# Nanobody design against a GXT repeat-containing collagen-like protein

A lysine on a β-strand marks this site on the GXT repeat-containing collagen-like protein of Candidatus Nanohalobium constans, beside a stretch of hydrophobic side chains. All structures and binding changes described here were computed, and none was checked by experiment.

Target sequence: MKRAGNTKLVKKTSDESLSSQTILQDDNELKLSIGSEELWNFEIRVFVDCPSDGYVKNSFSGPSGSTINWAREGNKWNADSSSTRNVGQGPVGFVLKGRIKNGNSSGTLNYQWSQSTSRNDTFTVKKGSLLIAWKSG

Starting nanobody (VHH): EVQLVESGGGLVQAGGSLRLSCVASGITLGLNVVAWYRQPPGNERDWVATIYKKFTFYADSVKGRFTVSRDNAKNTLYLQMNSLEPEDTATYYCWDYDHKIWGQGTLVTVSS

Backbone model:
């Protein structure tokens, strides 16, 4: 049975960790395919484990020619995909919400993350984190 | 055996309300990603709402009118549908993402 074309999701199946890294990297699993000229709303629920004084830098990337606007829930919109937000301490969950308007090239909407400040401590984006997208209706 | 069984569909006038249920057997809904979809007559199946843990997500067309919930003690997913419109007419299905299974569907008809 074909899934409806108005929603996509992925639930992370493995923990992913880093240390001593401030350069944003694509999450190995929290990504969704985006077709040419598509418009999607999206939301990610990230569960992260890091020291209580650690902060996660976040962003999103998309296919060439796409425009992404996103923000942490409750904050004003951020139009710059390279922008970062510190999202909390310890084993916490946070929500990022956004929209992607794609151009002519199909590709991938990726959640990106790193440490905000370089640390030897291990930061982990946990399995069970969820990225979901749905078309504007 | 594993199944999801929807119920609660029927004929209702526009502006009315219905509550759909989806009872799981053979699997535990627990903290799974579970969802409601609907298939309007002659159309593809459209996403309606998703619940994961305590988090809920809604299609724009139903936001504010529909509420998804889950009762883990009864292993049941619910969809409360208020302010129904004729465009909500469809067969409603529940779906468990973690086990990749669909229910059989329950028909909702909203008359004007």
């Amino acid at each position: 049975m074909k899934r409806a074309g108005n929603t996509k999701l992925v639930k992370k199946t493995s923990d992913e960790s880093l240390s001593s890294q401030t350069i944003l990297q694509d999450d190995n699993e929290l990504k969704l395919s985006i077709g040419s000229e598509e418009l999607w709303n999206f939301e990610i629920r990230v569960f992260v484990d890091c020291p209580s004084d650690g902060y996660v830098k976040n962003s999103f990337s998309g296919p060439s020619g796409s425009t992404i606007n996103w923000a942490r829930e409750g904050n004003k919109w951020n139009a710059d995909s390279s922008s970062t937000r510190n999202v909390g301490q310890g084993p916490v969950g946070f929500v990022l919400k956004g929209r992607i308007k794609n151009g002519n090239s199909s590709g991938t909407l990726n959640y990106q993350w790193s440490q905000s400040t370089s640390r030897n401590d291990t930061f982990t984006v946990k399995k069970g984190s969820l990225l979901i997208a749905w078309k504007s209706g | 055996e594993v199944q999801l069984v929807e119920s609660g569909g029927g004929l209702v006038q526009a502006g009315g309300s219905l509550r759909l249920s989806c009872v799981a057997s053979g699997i535990t809904l627990g903290l799974n990603v579970v969802a409601w979809y609907r298939q309007p007559p002659g159309n593809e199946r459209d996403w309606v709402a998703t619940i994961y843990k305590k988090f809920t997500f809604y299609a724009d067309s139903v936001k504010g009118r529909f509420t998804v919930s889950r009762d883990n003690a009864k292993n049941t997913l619910y969809l409360q549908m208020n302010s129904l419109e004729p465009e909500d007419t469809a067969t409603y299905y529940c779906w468990d993402y973690d086990h990749k299974i669909w229910g059989q569907g329950t028909l909702v008809t909203v008359s004007s």

Numbering is sequential along each chain, rather than by an antibody scheme. Mutations were all in the nanobody, and each variant was compared with the parent, the best design up to that point.

Initially, the nanobody's CDR3 met the target's Lys11 and Leu9, while CDR2 aromatics covered Glu43, Arg45, Phe47, Leu130 and Ile132. Framework Trp47 lay against the target's Thr7, Ile132 and Trp134.

## 1. Trp95→Val

Trp95→Val in CDR3 was expected to reduce affinity. Trp95 had no stable target contact, yet the variant could not be placed reliably. The large ring may have supported the nanobody's own binding face.

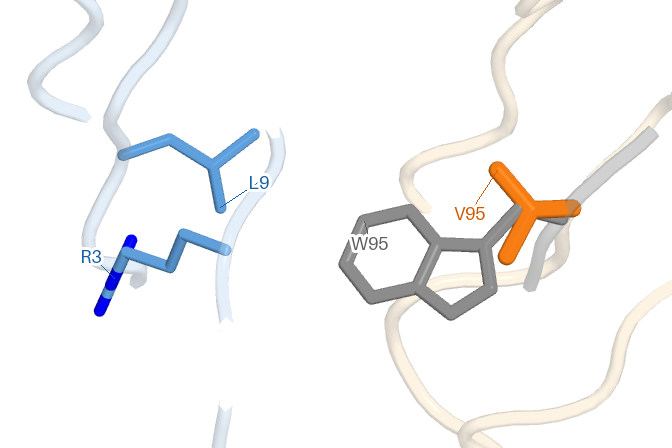
Trp95→Val near target Arg3 and Leu9, with the old side chain gray, the new one orange and target residues blue. Dashes in these pictures mark polar contacts in a single prediction; the discussion ignores those that don't recur across predictions.

## 2. Tyr52→Leu + Trp95→Pro + Tyr97→Glu

Predicted affinity fell sharply with Tyr52→Leu + Trp95→Pro + Tyr97→Glu, and the binding mode became uncertain. CDR2's Tyr52 had contacted the target's Lys11, Gly128 and Leu130 and hydrogen-bonded to the Gly128 backbone, which leucine's side chain cannot do. CDR3's Tyr97 had covered target Leu9, a poor partner for glutamate. The individual effects were not separable.

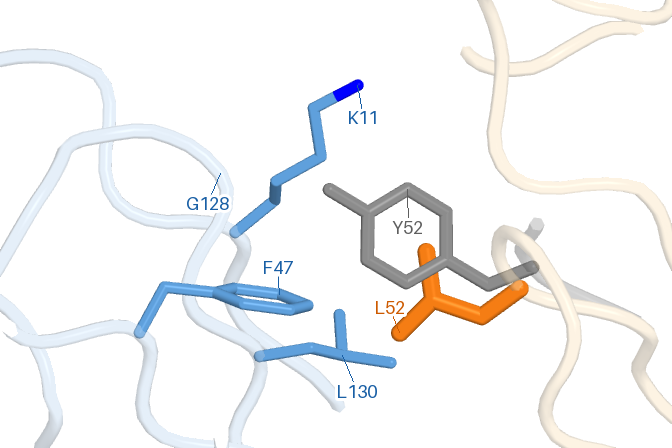
Tyr52→Leu overlaid on the parent's pose, with target Lys11, Phe47, Gly128 and Leu130.

## 3. Val33→Ile + Phe57→Ile

Val33→Ile + Phe57→Ile was expected to reduce affinity greatly. Val33 in CDR1 had grazed the target's Leu9, Lys11 and Leu130, while Phe57 in CDR2 had spanned Glu43, Arg45, Leu130 and Ile132. No dependable pose remained, perhaps through crowding at 33, loss of the flat ring at 57, or both.

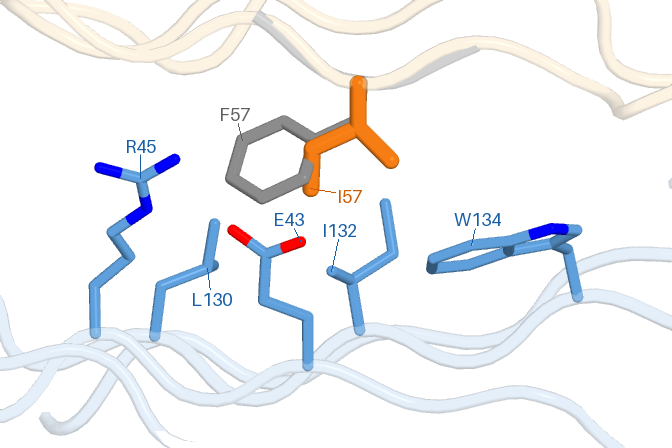
Phe57→Ile overlaid on the parent's pose, with target Glu43, Arg45, Leu130, Ile132 and Trp134.

## 4. Trp95→Ile

A large loss of affinity was predicted for Trp95→Ile. Like valine, this branched side chain left the placement uncertain. Target contacts did not explain the loss, again suggesting a structural role for tryptophan.

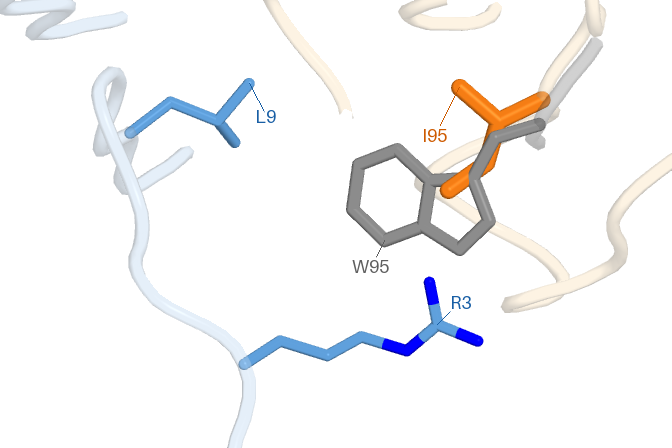
Trp95→Ile near target Arg3 and Leu9.

## 5. Thr56→Asp

Thr56→Asp in CDR2 was expected to reduce affinity. Thr56 had only brushed the target's Arg45. Although aspartate could in principle pair with arginine, no reliable complex emerged, and the contacts left the cause unclear.

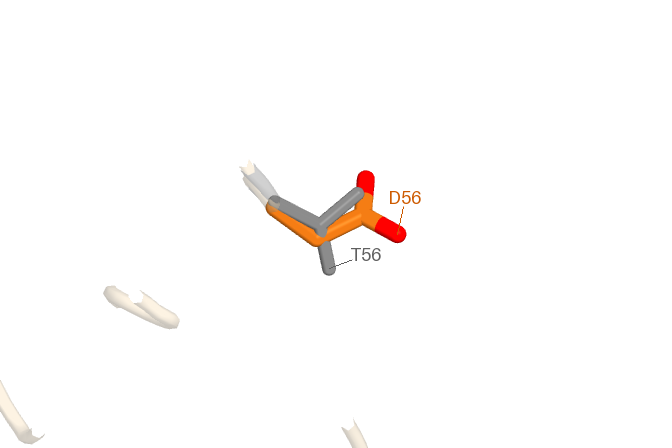
Thr56→Asp overlaid on the parent's pose, with no target residue close enough to draw.

## 6. Thr56→Gln + Phe57→Gly

With Thr56→Gln + Phe57→Gly, expected affinity dropped steeply and the pose was unresolved. Glycine offered no side chain to cover the target's Leu130 and Ile132 and may have loosened CDR2, though glutamine could also have contributed.

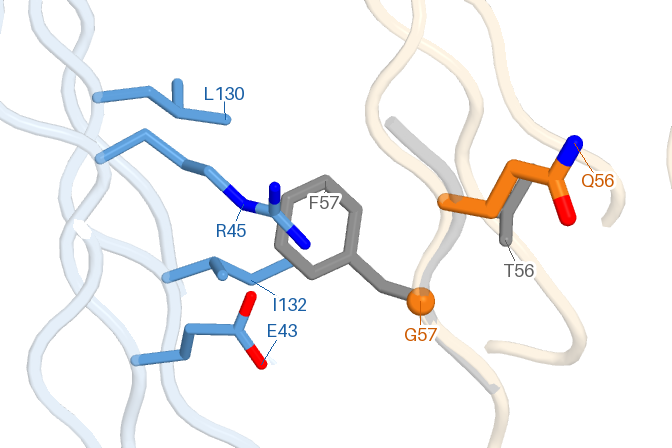
Thr56→Gln + Phe57→Gly overlaid on the parent's pose, with target Glu43, Arg45, Leu130 and Ile132.

## 7. Asn32→Asp

Asn32→Asp in CDR1 was expected to enhance affinity, and the variant became the parent. Asn32 had made no lasting contact, whereas aspartate lightly touched the target's Lys11, plausibly favored by their opposite charges. The nanobody's Leu31 also gained a backbone hydrogen bond to Lys11, and its Thr50 settled against target Ile132.

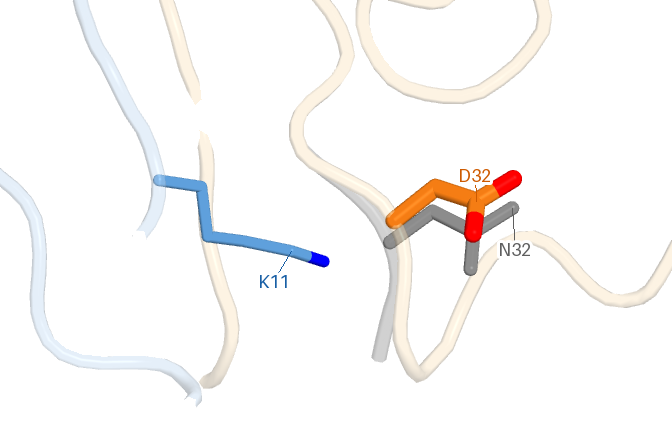
Asn32→Asp with target Lys11.

## 8. Phe57→Thr + Asp98→Ser

Phe57→Thr + Asp98→Ser was expected to reduce affinity severely. It removed both the ring over the target's Glu43, Leu130 and Ile132 and CDR3's salt bridge from Asp98 to target Lys11. Either loss could explain the uncertain placement.

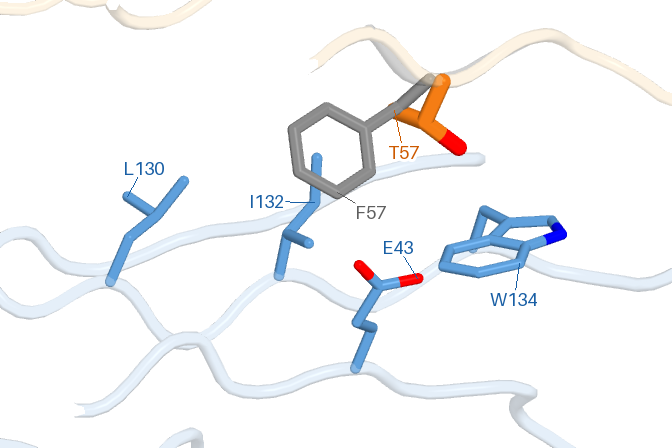
Phe57→Thr overlaid on the parent's pose, with target Glu43, Leu130, Ile132 and Trp134.

## 9. Val33→Tyr

For Val33→Tyr, the prediction was much weaker binding. Valine had sat just within reach of the target's Leu9, Lys11 and Leu130. Tyrosine gave no trustworthy pose, probably because that space was too tight for a ring.

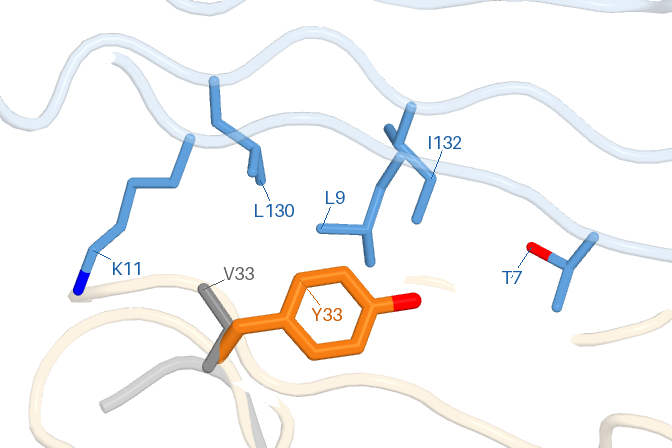
Val33→Tyr overlaid on the parent's pose, with target Thr7, Leu9, Lys11, Leu130 and Ile132.

## 10. Leu31→Pro + Lys53→Asn

Leu31→Pro + Lys53→Asn was expected to leave affinity essentially unchanged, so the parent was kept. Proline preserved the hydrogen bond to target Lys11, consistent with a bond made through the backbone. In CDR2, the shorter Asn53 only skimmed target Phe47, against which lysine had rested.

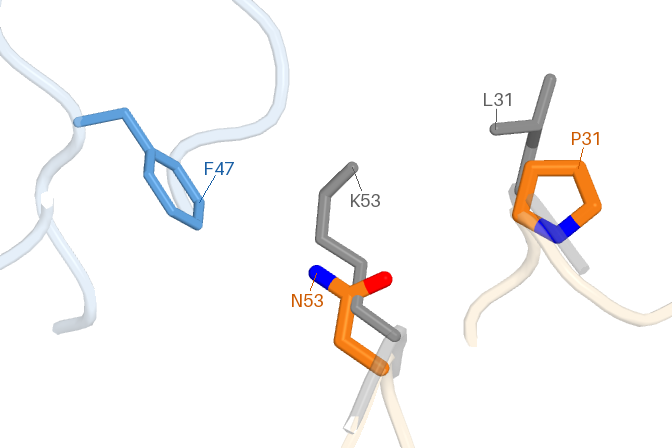
Leu31→Pro + Lys53→Asn with target Phe47.

## 11. Phe57→Tyr

Enhanced affinity was predicted for Phe57→Tyr, which was carried forward. The ring still lay against the target's Glu43, Leu130 and Ile132. The added hydroxyl may have suited the charged edge of this patch, although no new hydrogen bond appeared at this stage.

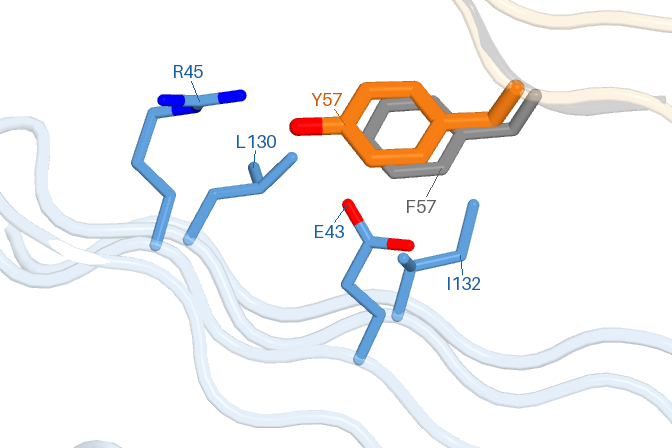
Phe57→Tyr with target Glu43, Arg45, Leu130 and Ile132.

## 12. Asp98→Lys

Asp98→Lys was expected to reduce affinity drastically. It replaced the salt-bridge partner of target Lys11 with another positive charge. Lost attraction and added repulsion probably explained why no pose could be established.

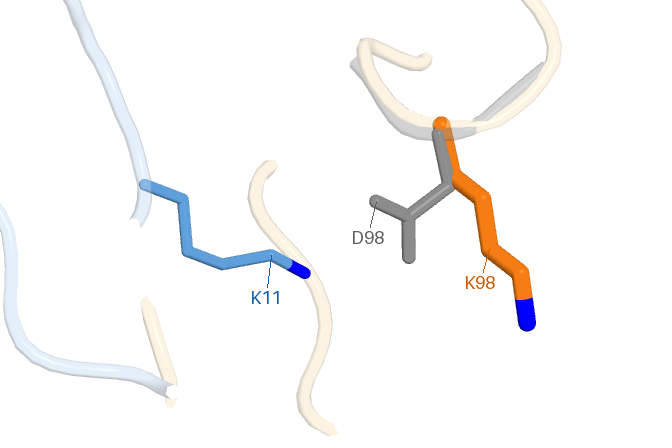
Asp98→Lys overlaid on the parent's pose, with target Lys11.

## 13. Thr50→Glu

Predicted binding was far weaker after Thr50→Glu in CDR2. Threonine had made light contact with target Ile132, and the variant had no clear binding mode. A longer, charged side chain would likely be costly to bury against this hydrophobic surface.

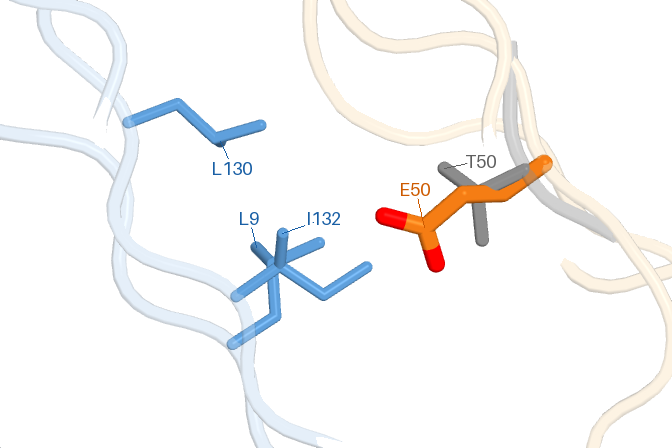
Thr50→Glu overlaid on the parent's pose, with target Leu9, Leu130 and Ile132.

## 14. Phe55→Leu

Phe55→Leu in CDR2 was expected to reduce affinity substantially. Phenylalanine had rested on the target's Arg45 and Phe47, both good partners for an aromatic face. Leucine kept the hydrophobicity without that flat surface, which may explain the unreliable placement.

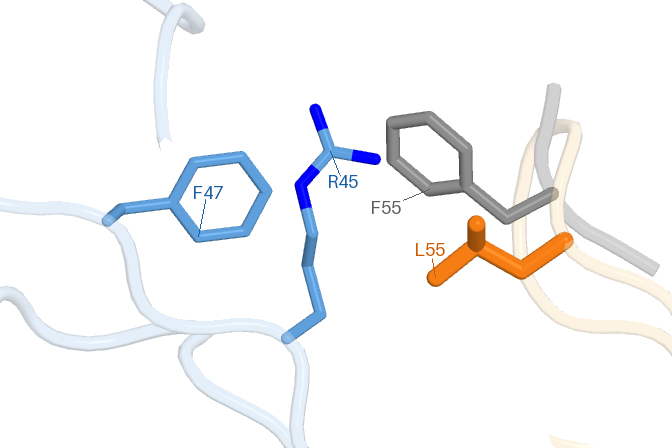
Phe55→Leu with target Arg45 and Phe47.

## 15. Asp32→Phe

Asp32→Phe brought a large predicted loss of affinity. A bulky neutral ring replaced the small acid beside target Lys11, and the pose became doubtful. Size, lost charge or both may have mattered.

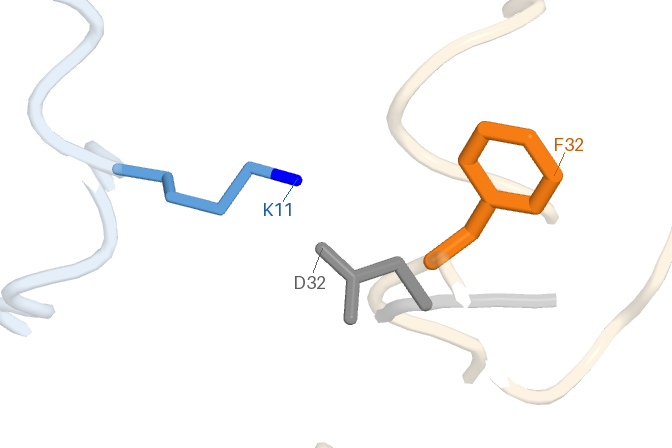
Asp32→Phe overlaid on the parent's pose, with target Lys11.

## 16. Thr28→Asn + Phe55→Trp

Thr28→Asn + Phe55→Trp was expected to enhance affinity and gave the next parent. Neither residue at CDR1 position 28 held a target contact. Trp55 retained the target's Arg45 and Phe47, possibly covering them more broadly, though its effect was not isolated. Framework Tyr37 lost contact with target Thr7.

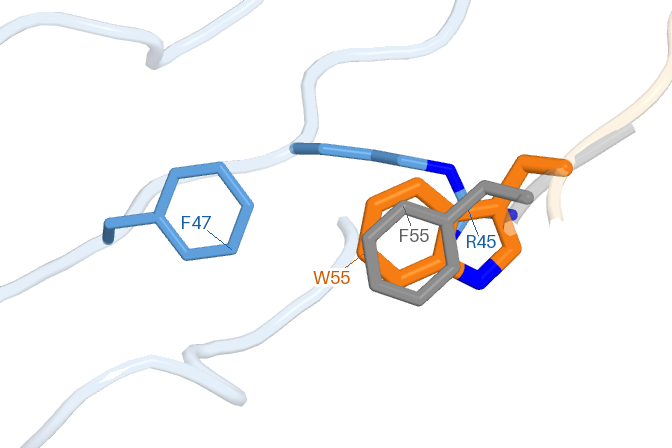
Phe55→Trp with target Arg45 and Phe47.

## 17. Leu31→Asp + Val34→Leu + Lys53→Phe

Expected affinity rose with Leu31→Asp + Val34→Leu + Lys53→Phe, and all three were kept. Asp31 maintained the backbone hydrogen bond to target Lys11 and added negative charge nearby. Position 34 in CDR1 still made no stable contact. Phe53 brought a ring against target Phe47, which the nanobody's Tyr52 now also reached, while its Trp47 gained target Asn6. No single mutation could be credited.

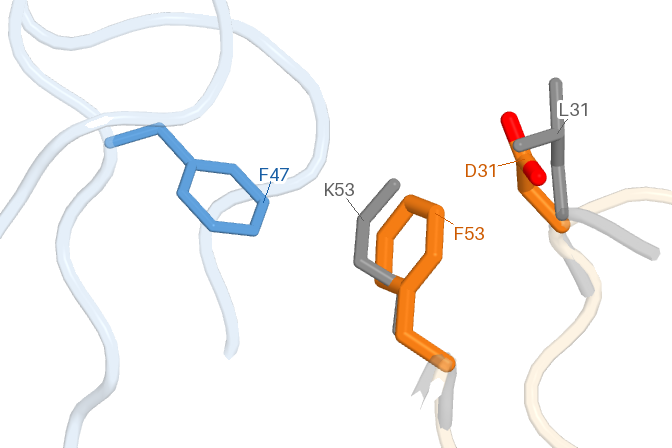
Leu31→Asp + Lys53→Phe with target Phe47.

## 18. Asp32→His + Trp55→Leu + Tyr57→Phe

Asp32→His + Trp55→Leu + Tyr57→Phe was expected to reduce affinity. His32 still grazed target Lys11 but lacked the negative charge. Leu55 kept the target's Arg45 and exchanged Phe47 for Val95. Phe57 retained contact with Glu43, Ile132 and Trp134 but lost the hydrogen bonds to Glu43 and Arg45 that tyrosine made in this parent. The nanobody's Val33 moved against target Leu130, while its Tyr97 lost a hydrogen bond to the Lys11 backbone. Any of these changes could have contributed.

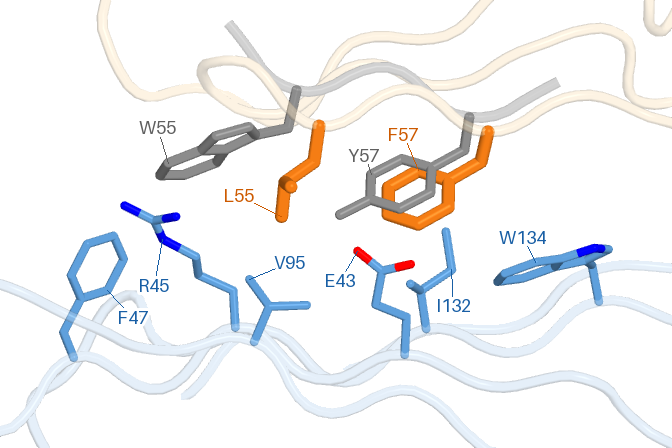
Trp55→Leu + Tyr57→Phe with target Glu43, Arg45, Phe47, Val95, Ile132 and Trp134.

## The best design

Variant 17 was best overall, with a confidently modelled interface and far better predicted affinity than the start. It carried Thr28→Asn + Leu31→Asp + Asn32→Asp + Val34→Leu + Lys53→Phe + Phe55→Trp + Phe57→Tyr.

Final sequence: EVQLVESGGGLVQAGGSLRLSCVASGINLGDDVLAWYRQPPGNERDWVATIYFKWTYYADSVKGRFTVSRDNAKNTLYLQMNSLEPEDTATYYCWDYDHKIWGQGTLVTVSS

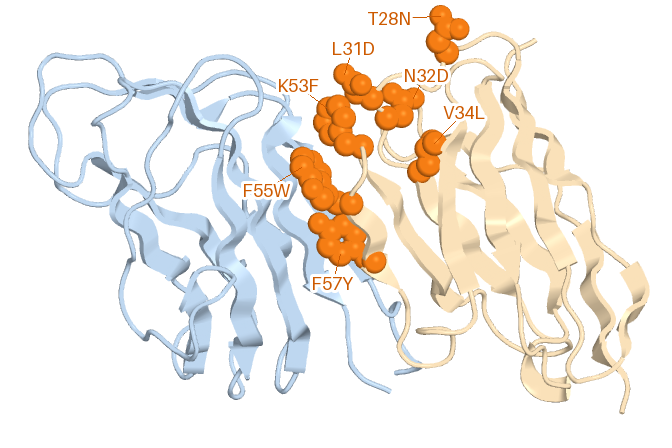
The final complex, with the target pale blue, the nanobody pale orange and side chains differing from the start as orange spheres.

## What the target wants

Around the target's Lys11, the predictions favored acids at nanobody positions 98 and 32, a backbone hydrogen bond from position 31, and Tyr97 lying across Lys11 and Leu9.

Across the neighboring strands, they favored CDR2 aromatics. Tyr52, Phe53 and Trp55 gathered around target Phe47, with Tyr52 also bonding to the Gly128 backbone and Trp55 covering Arg45. Tyr57 combined a ring against the target's Ile132 and Trp134 with hydrogen bonds to Glu43 and Arg45. In the framework, Trp47 met the target's Asn6, Thr7 and Trp134, and Asp46 formed a salt bridge with Arg3, though neither was varied.

The predictions disfavored a positive charge at nanobody position 98, bulky rings at 32 or 33, acids at 50 or 56, and nonaromatic residues at 55 or 57, the latter tested only in combinations. They also favored keeping Trp95, despite its lack of a stable target contact.